# A nanobody against an Umbelopsis serine hydrolase domain

Our target is a serine hydrolase domain-containing protein from Umbelopsis, possibly just one domain of it: MAPPQSSKLRILCLHGWMQNTEVMTRNMGAIINRFKDSIEFVIPNGTFELPTSMRPGRPTNTPLAAWMIPKRSDGGDLVELEGFSETMEFLVQFLSDQGPFDGILGFSQGAGLSVILMSILSHDDWRERYHVPDHVQPFRLGVILSGFMLYTPSYAEFYQQGKITTPTLHVYSRQDDIISIDRSLQLIDTMFTDAVHASHDLGHRVVATPQLIKDYERFFNRFVYIQPTSTL

Our starting binder is a nanobody: QVQLVESGGGLVQAGGTLKLSCAASGSTSSIFAMAWYRQAPGKQRELVASIDILGSTDYADSVKGRFTISKDNAENTLYLRMNSLKPEDTAVYYCKAFSFKGKKVLEYWGQGTQVTVSS

The predicted pose of the binder on its target:
């Protein structure tokens, strides 16, 4: 294996439904600051633009966004996520143009998408199907925030090809009314062999409590390179 | 097309409770968020509460703790339960839906239902 070409880890970060780069950056502020000397967090904006007027209590300077659009059946069940092909095309191109990336981090919808992308990059047949360039390497680590399996028949195959062996940190909350803890635990049990767990009490959000910062430190320190001291 | 019909408005004493309903019909599968707005006489229409397709809610500061938005996905009906009503809550309340057609967001409005809170 060739040595890394950068002294910093680079982590691709995928925000949640009805968020954007601005929101994710703000919510990750303490994490970004804690690791600013060792990790570069790259936070692209979602592929589908949404009106800012839908969030009266949480103003942003830029439009809200999404990676995929949920759809319901006539019976009210969520049955489809529209825009997967467009978003995968964007992400594959982004990995090619803006890479290399050492890791991926995703929140909520971004977490579900992150798991699928980890699976695609780790299987030669899916790399071919999604036209992943040879220079795009699988991730060395993942961080999954309020994760779940994307439940539609269209995506079931991604959960049936065996477990992901890439080390991951999973963060969830018992107070999460959007993604229940049971859904996050089901994802972990189904899909991961090297999973570290962390929790908080603040519901469906990206947070960095003092304890979570320690959990992030313990996990990231497994991968972070020590900076040379020759320049001071 | 999406049609929205509000109901449940009326006259209520200060401190009282009302529950508004908004029945959605038509091409409802593409709705990804719904909201309640209100417009008092001489004022601009303002967003009161919203709920997205995943159940995430948001509220204007003036109604937090008093109003609750909810949605019955099987019945395609949006609700607003209003507790501890004040005269300043007097307004026409409108239901709004947001849907996708391709990458374009379409917005649909109901006709409104009057809420009057007497002192």

The site is mostly loops. On the target, Trp17 and Met18 lie near a stretch running from Phe48 to Arg58, alongside strand residues Ile69 to Arg72. The binder meets it with all three CDRs and a little framework. Numbering runs sequentially along each chain, without an antibody scheme.

Every structure and binding effect here is computed, and none is measured. Each trial adds mutations to the running best and is judged against it.

## Trial 1: S29T

We begin in CDR1, where the binder's Ser29 grazes the target's Lys71 and Arg72. For this binder, S29T is predicted to be binding-neutral. Threonine also brushes the target's Ser73 and Asp74, but such glancing contact probably offers little. We keep the starting design.

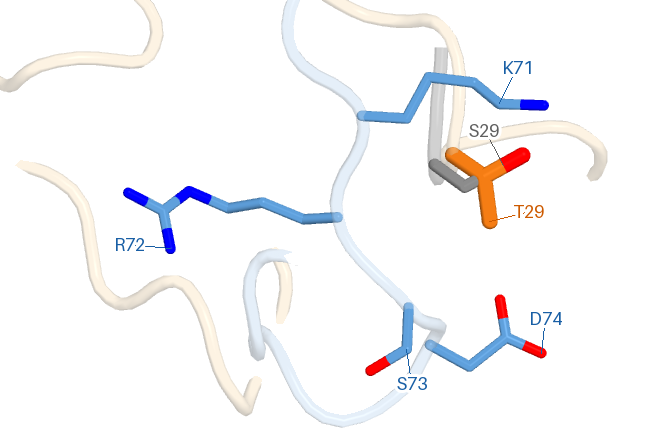
S29T beside the target's Lys71, Arg72, Ser73 and Asp74, with the old side chain gray, the new one orange and target residues blue. These views use one predicted model apiece and draw its polar contacts as dashes; only those that persist from model to model count as bonds in the text.

## Trial 2: S29T/A33V/F98Y

Now S29T comes with changes to the binder's Ala33, which touches the target's Met54, and Phe98 in CDR3, which lies against its Pro51 and Met54. Carrying all three, the binder is predicted to bind better, and becomes the running best.

Thr29 settles against the target's Arg72 and Ser73, Val33 adds its Met18, and Tyr98 hydrogen-bonds to its Ser53. Since S29T alone was neutral, the gain probably involves the extra nonpolar bulk or the tyrosine hydroxyl, though we cannot separate them.

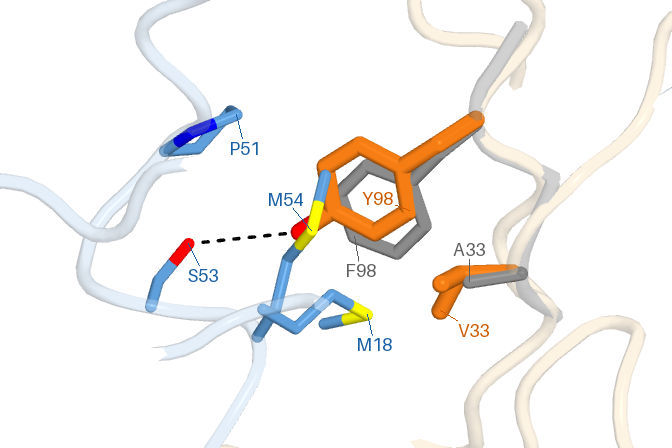
F98Y and A33V with the target's Met18, Pro51, Ser53 and Met54.

## Trial 3: V105I

The binder's Val105, in CDR3, rests on the target's Pro51. With V105I installed, the model predicts a superior binder. Isoleucine reaches the target's Leu50 as well, so one added carbon likely buries more of this greasy patch. We carry it forward.

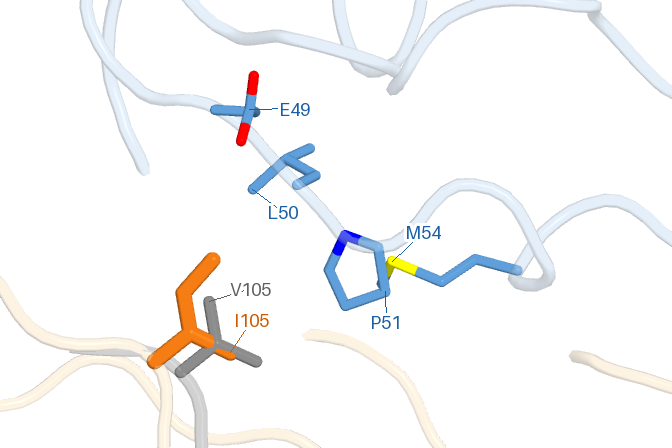
V105I with the target's Leu50, Pro51 and Met54.

## Trial 4: D52E/Y98F

In CDR2, the binder's Asp52 hydrogen-bonds to the target's Trp17, touches its Met18 and forms a salt bridge with its Arg55. Binder Tyr98 covers target Pro51 and Met54. The D52E/Y98F substitution reduces predicted affinity, so we drop it.

Phe98 keeps those contacts, while Glu52 loses the salt bridge despite having the same charge. It may be too long, although the missing hydroxyl at 98 could also matter.

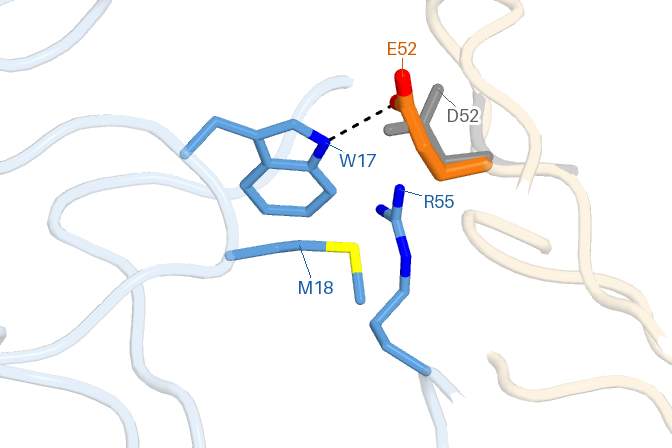
D52E with the target's Trp17, Met18 and Arg55.

## Trial 5: D52G

Next we remove the side chain of binder Asp52, the partner of target Trp17, Met18 and Arg55. Within the binder, this change sharply decreases computed affinity, and is discarded.

Glycine makes no lasting contact, and the binder's Val33 and Leu54 lose the target's Met18 and Trp17. Binder Asp58 picks up target Arg55, apparently without compensating. Asp52 seems both to anchor CDR2 and to position its neighbors.

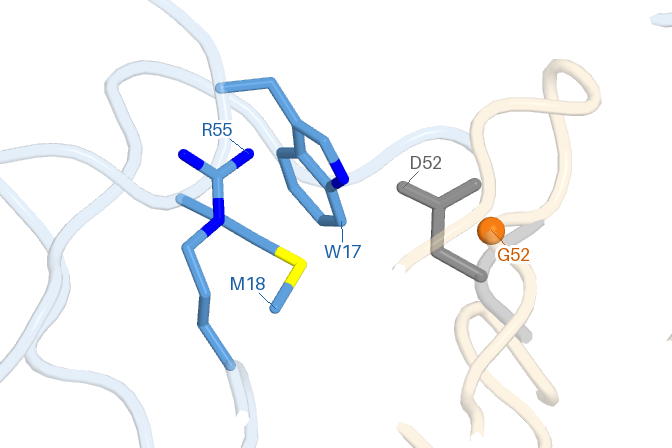
D52G with the target's Trp17, Met18 and Arg55.

## Trial 6: L54D/Y98V/F100M

The binder's Leu54 leans on target Trp17, its Tyr98 on target Pro51 and Met54, and its Phe100 on target Phe48, Ile69 and Glu82. When you put L54D/Y98V/F100M into the binder, predicted affinity falls steeply. We leave these behind.

Asp54 trades the tryptophan for a salt bridge with target Arg72, Val98 keeps its partners, and Met100 loses target Glu82. Giving up two rings and a leucine plausibly costs more than that bridge repays.

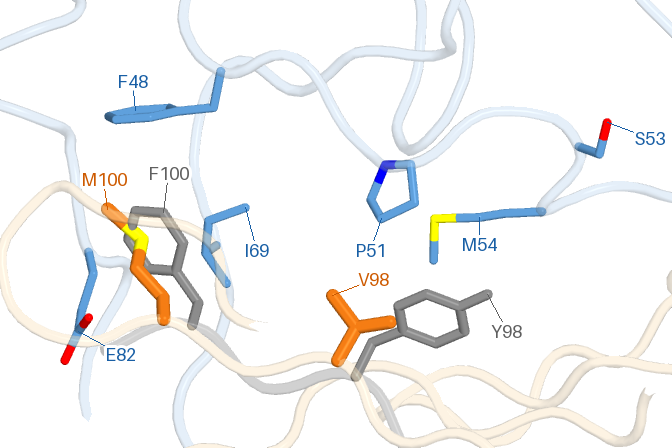
F100M and Y98V with the target's Phe48, Pro51, Met54, Ile69 and Glu82.

## Trial 7: D58E/E107I

The binder's Asp58 lies along the target's Arg55 to Gly57, hydrogen-bonding to the Gly57 backbone and pairing with its Arg58. Binder Glu107 only skims target Pro51. For this binder, D58E/E107I is predicted to hinder binding greatly, and is not kept.

Glu58 forms salt bridges with both arginines but loses the backbone hydrogen bond, while Ile107 holds no contact. A close fit to the loop may matter more than added charge pairing, though either mutation could be responsible.

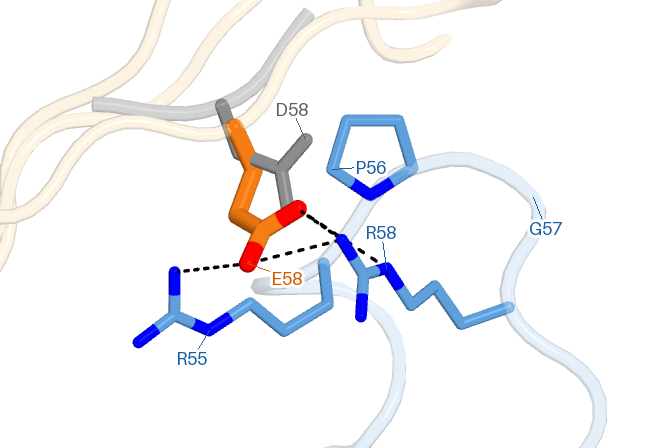
D58E with the target's Arg55, Pro56, Gly57 and Arg58.

## Trial 8: D58G/K103L

Here we change binder Asp58, on that same target loop, and Lys103, which forms a salt bridge with the target's Glu86. Carrying D58G/K103L, the binder is severely impaired in modelled binding, so the running best stands.

Gly58 merely grazes target Pro56, and Leu103 turns to target Phe48. Both salt bridges disappear and binder Phe100 loses contacts, which together probably explains the drop.

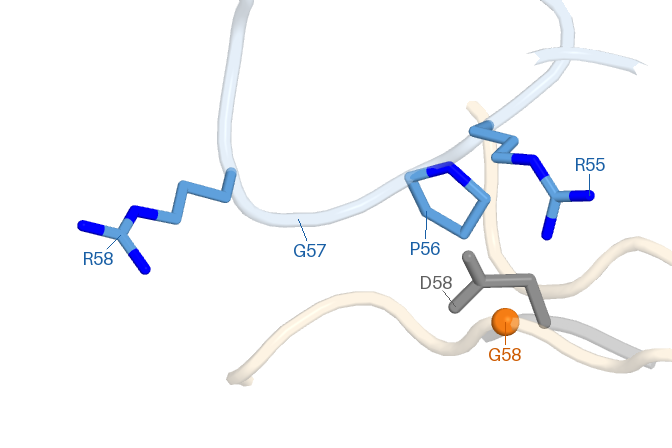
D58G with the target's Arg55, Pro56, Gly57 and Arg58.

## Trial 9: F32E/D58E/Y98V

The binder's Phe32, in CDR1, nestles among the target's Trp17, Leu50, Met54 and Ile69. It changes along with Asp58, on the target's Arg55 loop, and Tyr98, over its Pro51 and Met54. With these installed, we expect a far inferior binder, and discard it.

The complex cannot be placed reliably, so we have no new contacts to read. Burying a charge in a hydrophobic pocket is a plausible cause, but the other two mutations have also appeared in weaker designs.

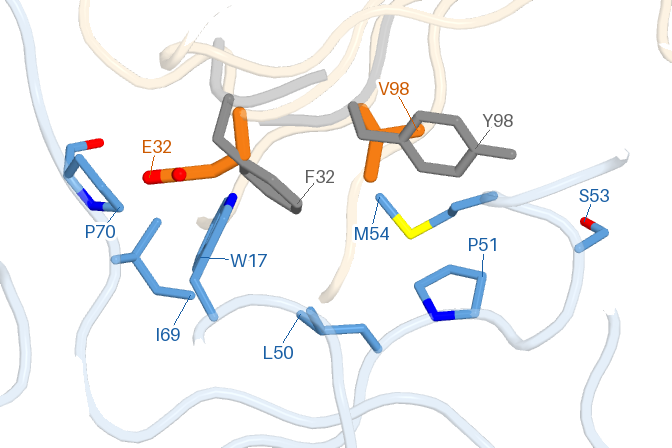
F32E and Y98V, laid onto the earlier design's pose, with the target's Trp17, Leu50, Pro51, Met54 and Ile69.

## Trial 10: D52Q/Y59R

We return to binder Asp52, between target Trp17 and Arg55, and add Tyr59, whose backbone hydrogen-bonds to that of target Gly57. The D52Q/Y59R substitution reduces computed affinity and is set aside.

Gln52 keeps the tryptophan hydrogen bond but cannot form a salt bridge, and Arg59 loses the backbone link. Making the binder more positive near an arginine-rich loop may contribute.

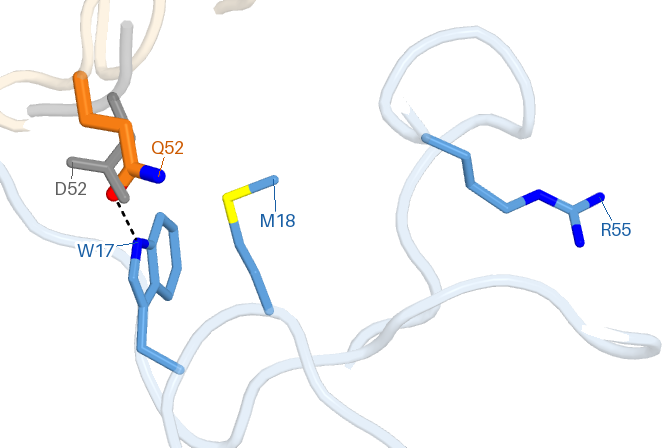
D52Q with the target's Trp17, Met18 and Arg55.

## Trial 11: F100K

The binder's Phe100 sits against the target's Phe48, Ile69 and Glu82. Within the binder, F100K greatly decreases predicted affinity, so phenylalanine stays.

You might expect lysine to pair with that glutamate, yet it touches only the two nonpolar residues. Binder Lys103 also loses its salt bridge to target Glu86. A flexible, charged chain seems a poor substitute for the ring.

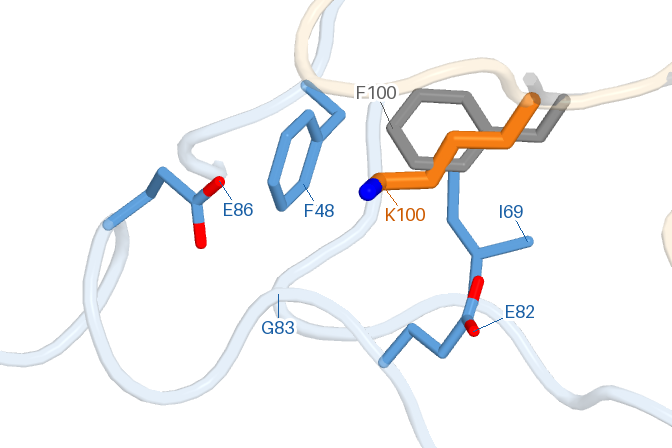
F100K with the target's Phe48, Ile69, Glu82 and Glu86.

## Trial 12: L54Y/I105F

The binder's Leu54 touches target Trp17, and its Ile105 touches target Leu50 and Pro51. When you put L54Y/I105F into the binder, predicted affinity rises, giving a new running best.

Tyr54 extends to the target's Pro70 and Val79, and Phe105 to its Phe48 and Ile69. Some contacts elsewhere lapse, but the broader hydrophobic coverage probably outweighs them. We cannot credit either ring alone.

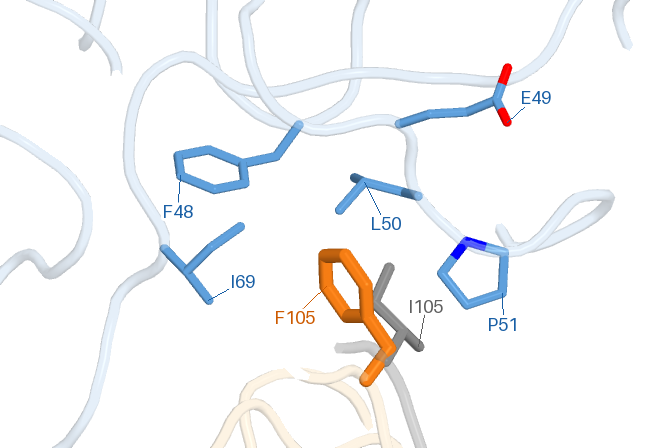
I105F with the target's Phe48, Leu50, Pro51 and Ile69.

## Trial 13: T29F/F105V

Binder Thr29 rests on target Arg72, with a hydrogen bond between their backbones, while Phe105 spans target Phe48, Leu50, Pro51 and Ile69. For this binder, T29F/F105V is predicted to hinder binding badly, and is dropped.

Phe29 loses the hydrogen bond and hardly reaches the target, and Val105 retains only target Pro51. That fits the earlier benefit of more bulk at 105, though position 29 may share the blame.

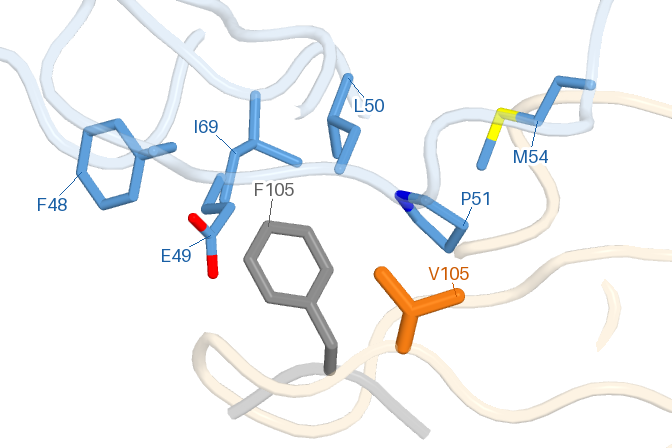
F105V with the target's Phe48, Leu50, Pro51 and Ile69.

## Trial 14: V33H/D52R/Y59F

Binder Val33 touches target Met18, Asp52 holds target Trp17 and Arg55, and Tyr59 bonds to the target's Gly57 backbone. Carrying V33H/D52R/Y59F, the binder is greatly impaired in computed binding. None is carried forward.

His33 adds target Met54, but Arg52 touches only target Met18 and Phe59 loses the backbone bond. Reversing the charge beside target Arg55 is a likely cause, though not an isolated one.

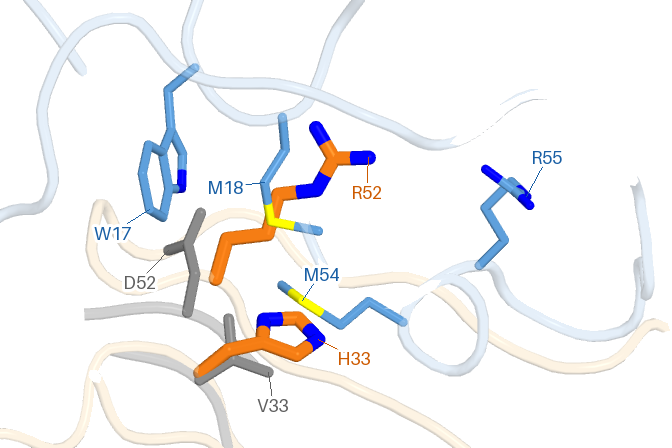
D52R and V33H with the target's Trp17, Met18, Met54 and Arg55.

## Trial 15: F32R/D52T/F100W

Binder Phe32 now contacts target Trp17, Met54, Ile69 and Pro70. It changes with Asp52, which holds target Trp17 and Arg55, and Phe100, against target Phe48, Ile69 and Glu82. With all three mutations installed, the model predicts a much inferior binder, which we reject.

No trustworthy arrangement emerges, so contacts cannot explain this. A charge at 32 and the loss of Asp52 are both suspects, leaving tryptophan at 100 unjudged.

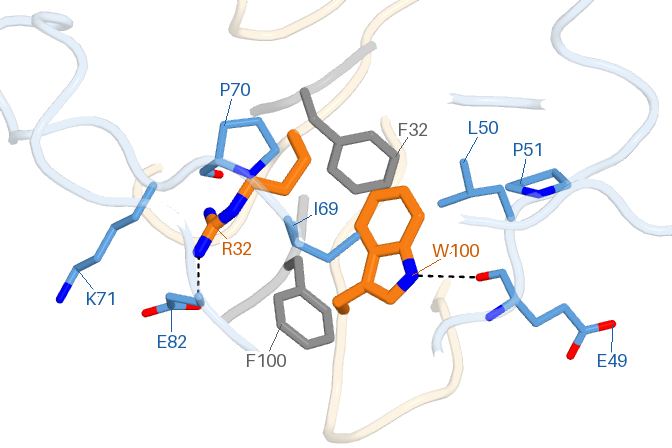
F32R and F100W with the target's Leu50, Ile69, Pro70 and Glu82.

## Trial 16: S56I/D58V/Y98K

Binder Ser56 brushes target Arg55, Asp58 grips the target's Arg55 to Gly57, and Tyr98 covers its Pro51 and Met54. The S56I/D58V/Y98K substitution strongly reduces predicted affinity and is not retained.

The binder shifts position. Ile56 finds target Ile178, but Val58 all but leaves the loop and Lys98 loses target Pro51. The new hydrophobic contact apparently cannot replace those holds.

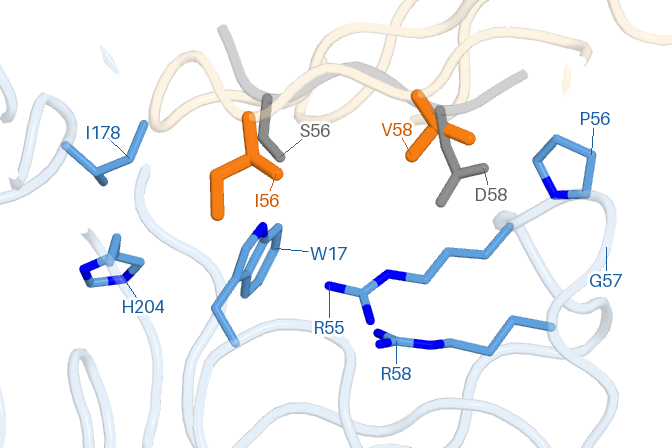
D58V and S56I with the target's Arg55, Pro56, Gly57 and Ile178.

## Trial 17: I53H/Y98V

Binder Ile53 fits against target Pro70, Lys71, Arg72 and Val79, and its backbone hydrogen-bonds to that arginine. Binder Tyr98 lies over target Pro51 and Met54. Within the binder, I53H/Y98V sharply decreases modelled affinity, so the running best is unchanged.

His53 hydrogen-bonds to target Arg72 but loses its Lys71 and Val79, suggesting a poorer fit. Val98 keeps its partners, yet every design carrying it has fared badly, always alongside other mutations.

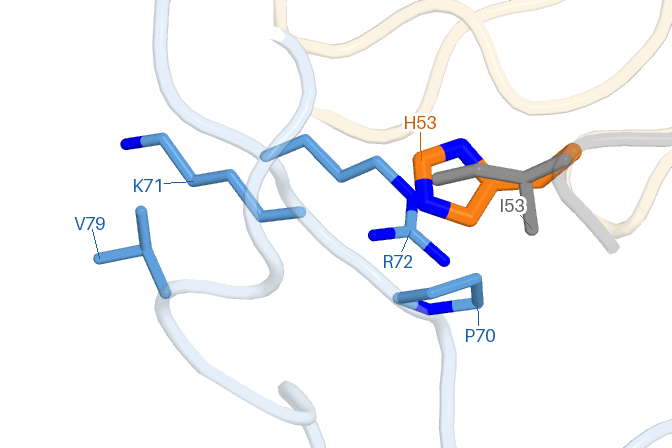
I53H with the target's Pro70, Lys71, Arg72 and Val79.

## What this target wants from a binder

The overall best comes from trial 12 and differs from the start by S29T/A33V/L54Y/F98Y/V105F. It is predicted to bind far better, with a confidently modelled interface.

Its sequence is: QVQLVESGGGLVQAGGTLKLSCAASGSTTSIFVMAWYRQAPGKQRELVASIDIYGSTDYADSVKGRFTISKDNAENTLYLRMNSLKPEDTAVYYCKAYSFKGKKFLEYWGQGTQVTVSS

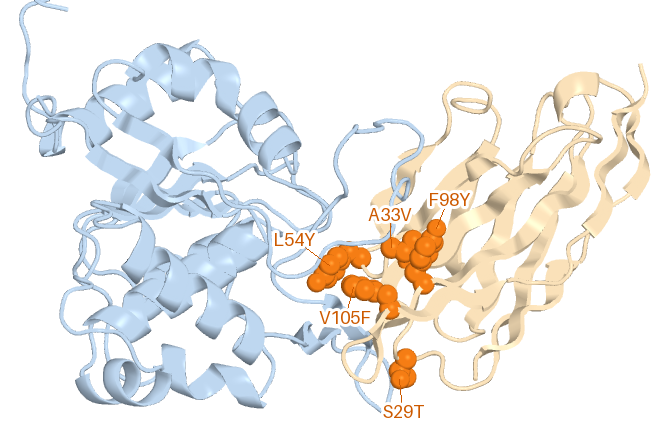
The final complex, with the target pale blue, the binder pale orange and side chains that differ from the start as orange spheres.

The predictions favor broad hydrophobic coverage. The binder's Phe32, Tyr98, Phe100 and Phe105 spread over the target's Phe48, Pro51, Met54 and Ile69, while its Ile53 and Tyr54 cover the target's Pro70 and Val79. Modest side chains appear to suit binder positions 29 and 33: threonine by target Arg72, and valine by target Met18.

They also favor precisely placed polar anchors: a short acid at binder position 52 for target Trp17 and Arg55, another at 58 for the target's Gly57 backbone, and lysine at 103 for target Glu86.

They disfavor charges at binder positions 32 and 100, shrinking the rings at 98 and 105, and lengthening or removing either aspartate. The firmest evidence concerns positions 52, 100 and 105, each changed alone, while the rest is inferred from combinations.